Client: The target is ribosome-binding factor A from Eggerthellaceae: MKKTNRKVDEQAKVEISNILMFEVSDPRLQFVTITGCKVSFDRAYAEVFYTTTPDNYADAEIALGKAKGHIRSVMARNLDWKKAPELRFRLDETIDNAVRIENQIESERERFGYDSEESEEGEL

Here is the starting nanobody, numbered sequentially along its chain: EVQLVESGGGLVQPGGSLRLSCAASGRIVIPLQEAWYRQAPGKGRELVAGIPLQELTLYADSVKGRFTISRDNAKNTLYLQMNSLRPEDTAVYYCVALVLVPLPDDPSGKTLEIYWGQGTLVTVSS

The predicted pose of the binder on its target:
């Protein structure tokens, strides 16, 4: 899996989640969930995927734009990186990953049947 | 309609323990983010512990090592185990969840909603 960007992506996701939960006081960011993060190869930028309630989409976008400098600074310090990537927040509107995971579980249950000892509980 | 109901609060002496429960009811597809907040008299509501994404647990510095957040998926219940309680932990504790729920008029549609519990009082006093 790794020796690649996946470990860095996960570190960034965890740290940005922590910063949003505990290091930012803007109420528009209180319920912003990071769903994924892709840090570029050279760590120059990171695409940070997030979601929130639909009625908060516009406010969250503005608040993230205002807060990203602070988030970047805390992130670099906490991860002991020599430089922090520029953060590019992208709204994950479709929640397709959650829907795809749920549909995949349903499909596997139908195809194989649900045995209490078999495979279906290990995948999610 | 989703409801969150807290329980487990009460009066306890310093050094004691309590376990709070937050039972969720209603149609929930996936909980995305869950947390415990508390509000002491005369203060604002503050985050205590959270699950900002599956299996990641985070804590306020003031409770690290003493409190443990956890979830029982089978019971659809969020817990906060509070050990080594101090008078400054006295507050009303609230659970909150950001959850994916079905749309009422479109069985294939889903949306994210935020639900708060009504709170449970924890008093730490000798």
């Amino acid at each position: 899996m790794k020796k690649t960007n996946r470990k860095v992506d996960e570190q960034a996701k965890v740290e940005i989640s922590n910063i949003l939960m505990f290091e930012v006081s803007d109420p528009r960011l209180q319920f912003v969930t990071i769903t994924g993060c892709k840090v570029s190869f050279d760590r120059a930028y990171a695409e940070v995927f997030y979601t929130t309630t639909p009625d908060n989409y516009a406010d969250a976008e503005i608040a993230l734009g205002k807060a990203k400098g602070h988030i970047r600074s805390v992130m670099a310090r906490n991860l002991d990186w020599k430089k922090a990537p520029e953060l590019r927040f992208r709204l994950d509107e479709t929640i397709d990953n959650a829907v795809r995971i749920e549909n995949q579980i349903e499909s596997e249950r139908e195809r194989f049947g649900y045995d209490s000892e078999e495979s279906e509980e290990g995948e999610l | 309609e989703v409801q969150l109901v807290e329980s487990g609060g009460g009066l306890v002496q310093p050094g004691g323990s309590l376990r709070l429960s937050c039972a969720a009811s209603g149609r929930i597809v996936i909980p995305l983010q869950e947390a415990w907040y508390r509000q002491a008299p005369g203060k604002g509501r503050e985050l205590v512990a959270g699950i900002p994404l599956q299996e990641l647990t985070l804590y306020a510095d003031s409770v690290k090592g003493r409190f443990t957040i956890s979830r029982d998926n089978a019971k659809n219940t969020l817990y906060l185990q509070m050990n080594s309680l101090r008078p400054e932990d006295t507050a009303v504790y609230y659970c909150v969840a950001l959850v994916l729920v079905p749309l009422p008029d479109d069985p294939s549609g889903k949306t994210l909603e935020i639900y708060w519990g009504q709170g449970t009082l924890v008093t730490v006093s000798s």

Consultant: Everything I say about structures and binding comes from computed predictions, not measurements.

Client: Does binding rise after L56E/L58D in the binder?

Consultant: No, predicted binding falls sharply. In CDR2, L56 rests against target V14, and L58 against target N18, M21 and F22. The candidate cannot be placed reliably, so its contacts are unknown. This largely hydrophobic helix face probably disfavors carboxylates, though neither replacement can be blamed alone.

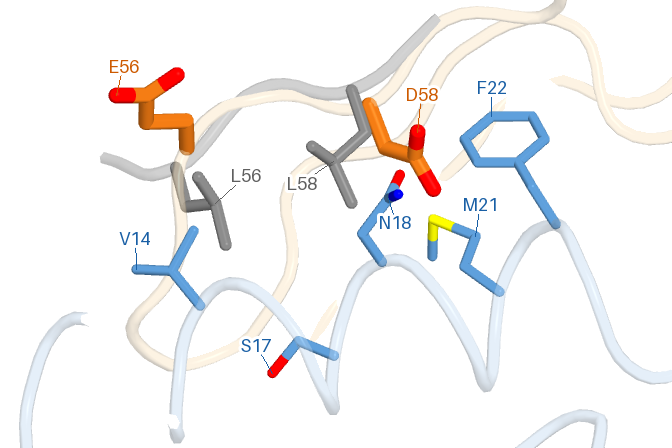
L56E/L58D laid onto the earlier pose near target V14, N18, M21 and F22, with old side chains gray, new ones orange and target residues blue. Only one of the repeated predictions is pictured each time, with dashes for its possible hydrogen bonds; the text follows the consensus of the predictions, so the two can differ.

Client: True or false: K110S binds less tightly than the current lead.

Consultant: False; predicted binding is roughly equal. In CDR3, K110 grazes target V99 and E102, while serine grazes target D96 in a shifted pose. Neither side chain seems to contribute much, and K110 stays.

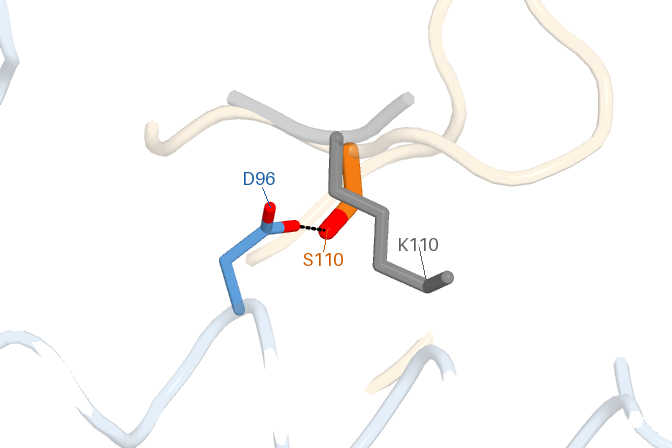
K110S beside target D96, with the old binder laid onto the new pose.

Client: Rank V29R/L98Q against the current lead: which binds more strongly?

Consultant: The current lead is predicted to be stronger. In CDR1, V29 only brushes target E102, whereas arginine forms a salt bridge with it and meets target E106. In CDR3, the lightly touching L98 becomes a glutamine that lies against target F31 and hydrogen-bonds to target T33. The pose moves, adding bonds to target E106 and R109, but binder Q33 loses its bond to target T33. New polar contacts evidently do not guarantee a better fit.

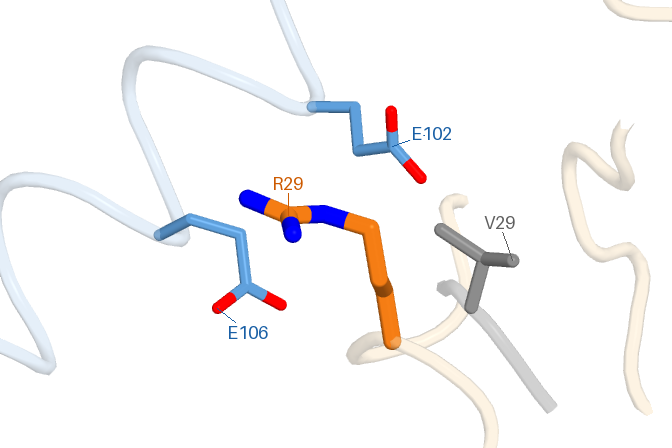
V29R with target E102 and E106.

Client: Determine whether binding rises after K110H.

Consultant: No, it is predicted to stay flat. Histidine trades lysine's faint contacts for a hydrogen bond to target D96. That bond may only repay the cost of displacing water, and the lead is unchanged.

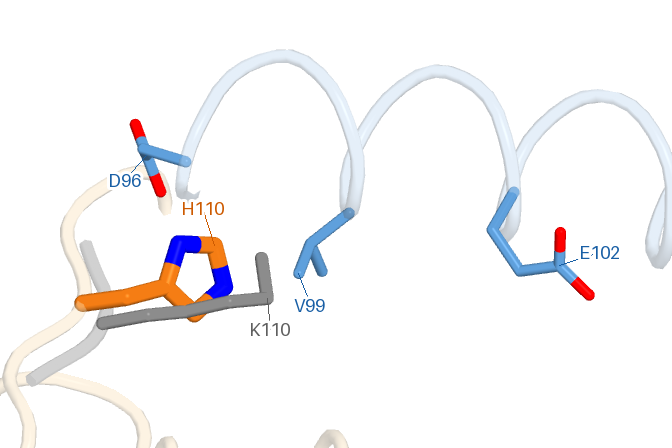
K110H with target D96, V99 and E102.

Client: True or false: L100T/E113D binds less tightly than the current lead.

Consultant: True, it is expected to bind less tightly. In CDR3, threonine sits more firmly against target A98 than L100 does, and either acid at 113 just skims target T53. The pose shifts, but these contacts do not explain the decline.

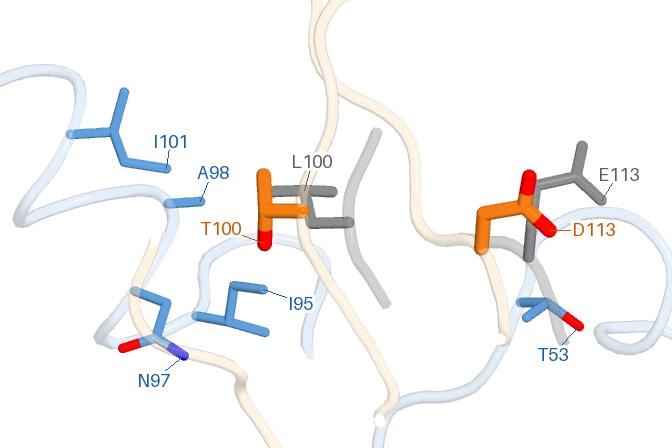
L100T/E113D with target T53, I95, N97 and A98.

Client: Which binds more strongly, L98Y or the current lead?

Consultant: The current lead, by a wide predicted margin. Binder L98 lightly touches target F31, T33 and T53. Tyrosine bonds to the backbone of target Q30, but the pose changes: binder Y37 loses its hydrogen bond and packing with target Q30, and binder V96 leaves target F31. The ring probably needs more room than this site offers.

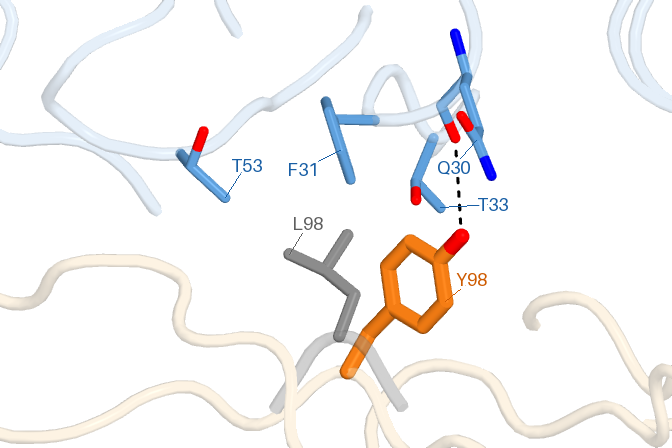
L98Y with target Q30, F31, T33 and T53.

Client: Does binding rise after I114F?

Consultant: No, computed binding drops steeply. I114 in CDR3 fits against both target F31 and T53, while phenylalanine keeps only F31. As the binder shifts, its framework Y37 loses the bond to target Q30 and its W116 parts from target F31. A flat ring seems a poor substitute for the compact, branched side chain.

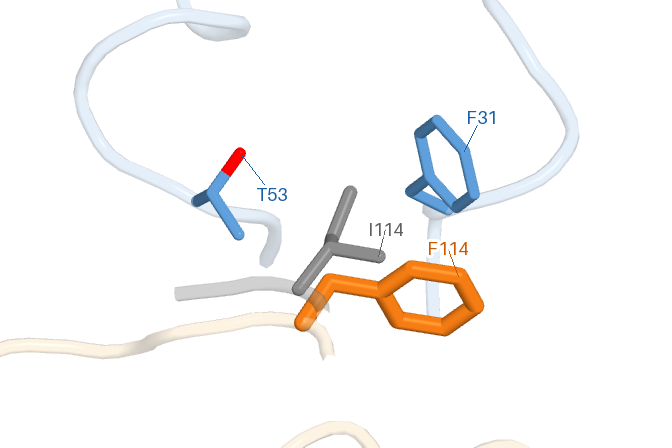
I114F with target F31 and T53.

Client: True or false: L32G/L58I binds less tightly than the current lead.

Consultant: True, and the predicted loss is large. L32 in CDR1 grazes target T33 and T51, and binder L58 covers target N18, M21 and F22. No dependable pose emerges for the candidate. Glycine may loosen the loop, or isoleucine may fit the helix badly; the two effects cannot be separated.

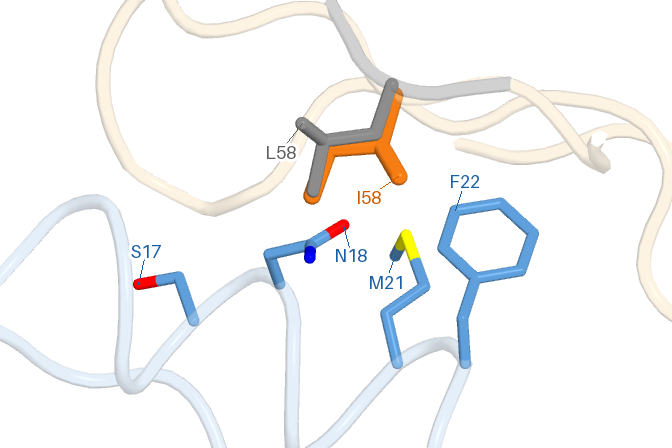
L58I laid onto the earlier pose beside target S17, N18, M21 and F22.

Client: Rank L112T against the current lead.

Consultant: The candidate appears stronger in the predictions. L112 in CDR3 lies across target T51, T52 and T53. Threonine keeps the T53 contact and hydrogen-bonds to the backbone of target T52 in an adjusted pose. Its shape or its hydroxyl could be responsible. This candidate becomes the current lead.

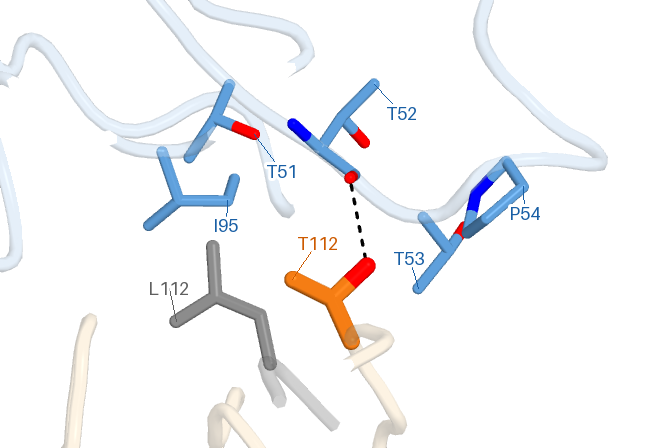
L112T with target T51, T52 and T53.

Client: Determine whether binding rises after L100M/I114Y.

Consultant: No, it is predicted to fall. Methionine settles against target I95, which L100 only brushes. Tyrosine keeps target F31 but loses target T53, and binder Y37 stops packing against target Q30. The resemblance to I114F makes the ring a suspect, although this pair does not isolate it.

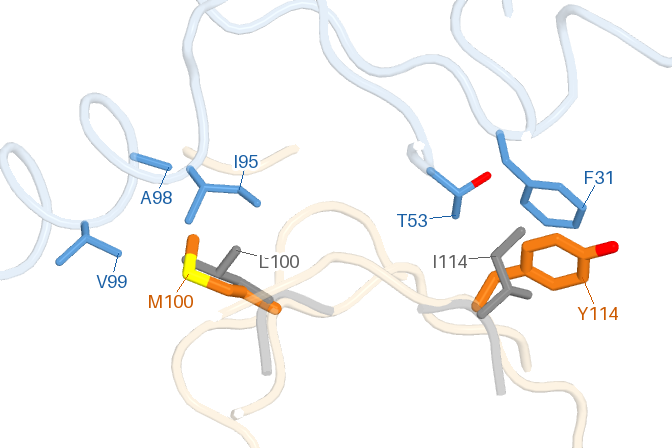
L100M/I114Y with target F31, T53 and I95.

Client: True or false: T112I binds less tightly than the current lead.

Consultant: False; modelled binding is about equal. Isoleucine gives up the bond to the target T52 backbone and spreads over target T51, T52 and T53. That bond therefore looks dispensable. Threonine and isoleucine both branch at the beta carbon, unlike leucine, so shape may be what counts. T112 stays.

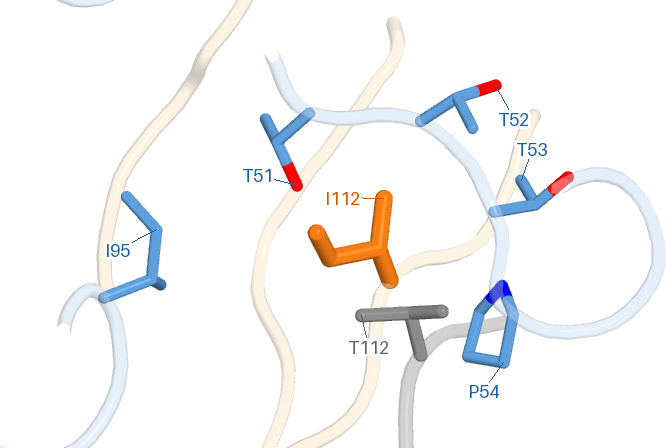
T112I with target T51, T52 and T53.

Client: Which is stronger, P31T/Q54G or the current lead?

Consultant: Neither; their predictions look equivalent. Binder position 31 in CDR1 makes no lasting contact either way, and glycine in CDR2 removes only Q54's slight touch on target K13. Target T33 exchanges a bond with binder Q33 for one with the binder L32 backbone, perhaps an even trade. Neither replacement is kept.

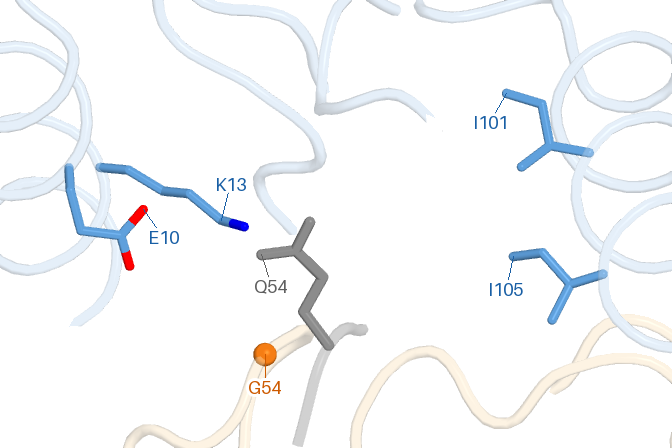
Q54G with target E10, K13, I101 and I105.

Client: Does binding rise after I30R/G109K?

Consultant: Yes, predicted binding rises. Neither original residue holds a steady contact, but R30 in CDR1 now grazes target I95, and K109 in CDR3 leans on target A98. Target T33 also gains bonds from the backbones of binder L32 and P52, plus packing from binder Q33. Neither new charge forms a salt bridge, so the benefit may come from packing and loop placement. Both replacements join the current lead.

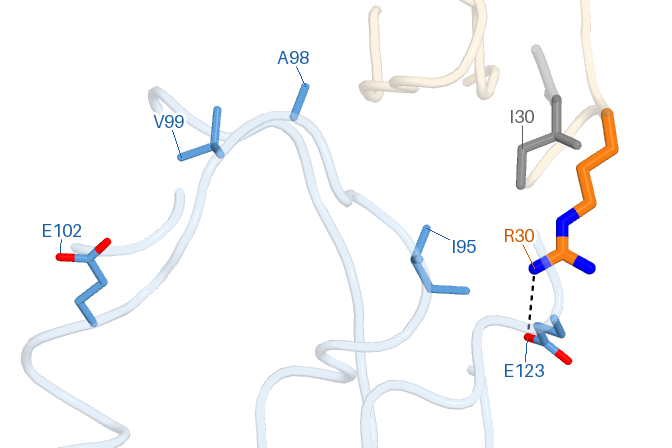
I30R with target I95, A98, V99 and E102.

Client: True or false: E113A binds less tightly than the current lead.

Consultant: False; binding is computed to be much the same. Glutamate and alanine both merely skim target T53, suggesting that this side chain matters little for direct contact. The two new backbone bonds to target T33 disappear without evident cost. The lead keeps E113.

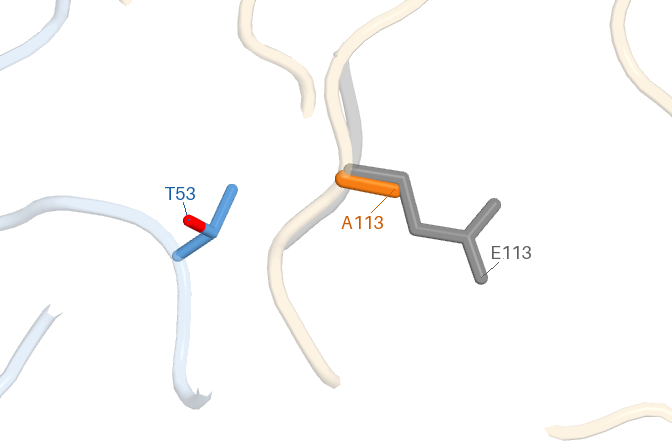
E113A with target T53.

Client: Rank L32W/L103I against the current lead.

Consultant: The current lead is predicted to be far stronger. Tryptophan retains L32's contact with target I95 and adds target T35, but loses the backbone bond to target T33. In CDR3, L103 rests on target A98, whereas isoleucine finds no stable contact, and the backbones of binder S108 and K110 release target N97. Loosening that loop may be the cost, and either replacement could contribute.

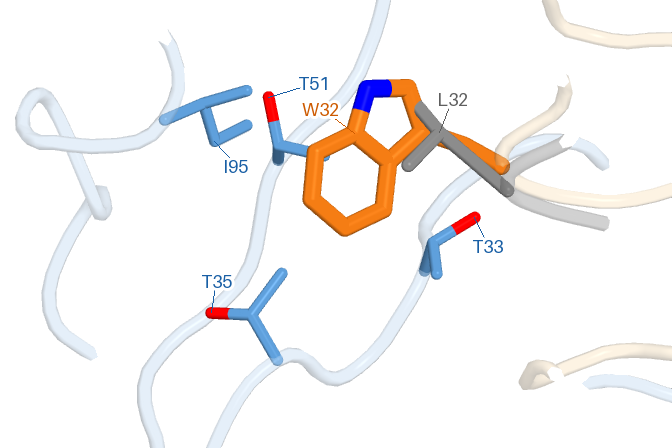
L32W with target T33, T35, T51 and I95.

Client: Determine whether binding rises after P52V/L56I.

Consultant: Yes, it is expected to rise. In CDR2, valine keeps proline's contact with target M21 but gives up target S17 and the backbone bond to target T33. Isoleucine holds target V14 and also reaches target K13. A better hydrophobic fit along the helix may outweigh those losses and the approach of binder E55 to the like-charged target E10. The pair shares the credit and is carried forward.

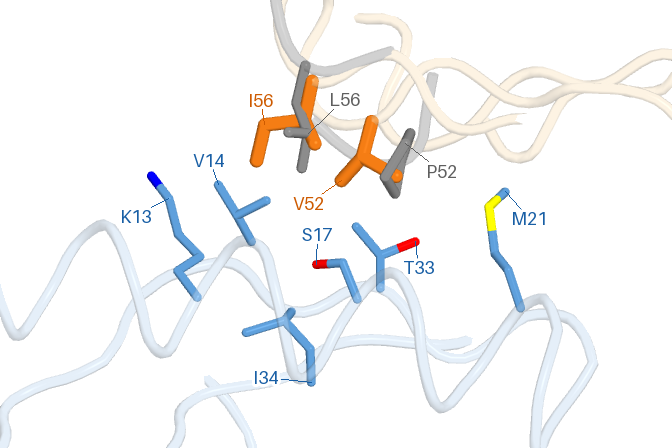
P52V/L56I with target K13, V14, S17, M21 and T33.

Client: True or false: G50Y binds less tightly than the current lead.

Consultant: True, predicted binding is weaker. G50 in CDR2 hardly meets target M21, while tyrosine presses against target M21 and F22 and bonds to the backbone of target S17. However, binder Q33 and L58 both lose M21, and Q33 loses its bond to the target Q30 backbone. The ring seems to displace useful neighbors, and glycine stays.

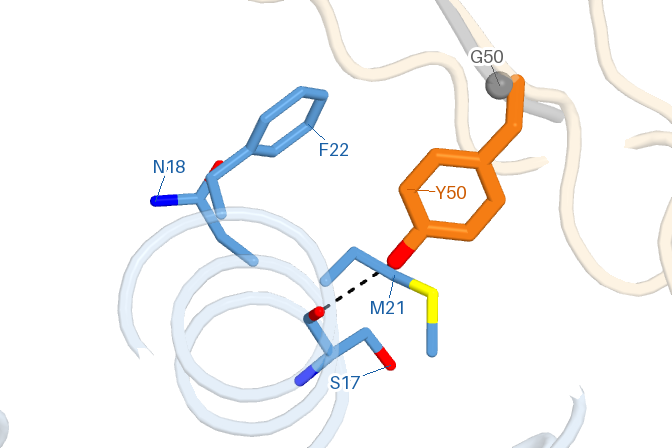
G50Y with target S17, N18, M21 and F22.

Client: Which design ranks highest overall?

Consultant: The one carrying I30R/P52V/L56I/G109K/L112T. It is predicted to bind far better than the start, with a confidently modelled interface. Its sequence is: EVQLVESGGGLVQPGGSLRLSCAASGRIVRPLQEAWYRQAPGKGRELVAGIVLQEITLYADSVKGRFTISRDNAKNTLYLQMNSLRPEDTAVYYCVALVLVPLPDDPSKKTTEIYWGQGTLVTVSS

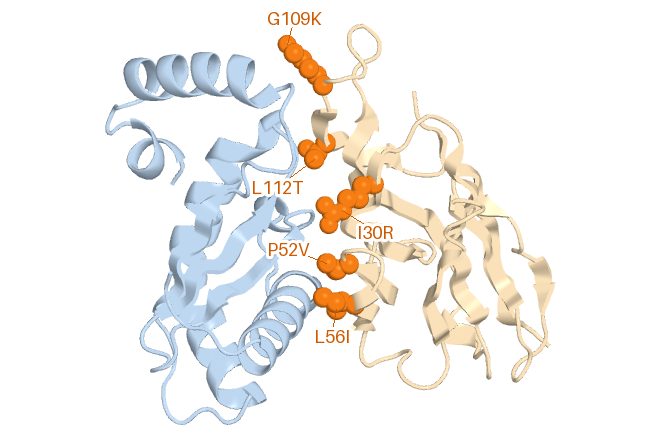
The whole final complex, with the target pale blue, the binder pale orange and side chains that differ from the start as orange spheres.

Client: What does this target want from a binder?

Consultant: The predictions favor aliphatic side chains along the target helix bearing V14, M21 and F22, supplied by binder L47, V52, I56 and L58. Target F31 takes a hydrophobic cluster of binder V96, I114 and W116. Beside it, binder Q33 and Y37 offer hydrogen bonds to target Q30, with Q33 also bonding to target T33.

In CDR3, they favor threonine or isoleucine at 112, next to target T52 and T53. Binder L100, L103 and K109 cover target I95 and A98, while the binder backbone at 110 pairs with target N97 and A98. The side chain at 110 appears tolerant of change.

The predictions argue against aromatic rings at binder positions 50, 98 and 114, and against a pair of acids at 56 and 58. Replacing binder L32 or L103 also deserves caution, though that evidence comes only from paired replacements. Overall, they favor side chains that fit in with their neighbors over larger ones that add a contact but disturb the hold on target M21, Q30 and F31.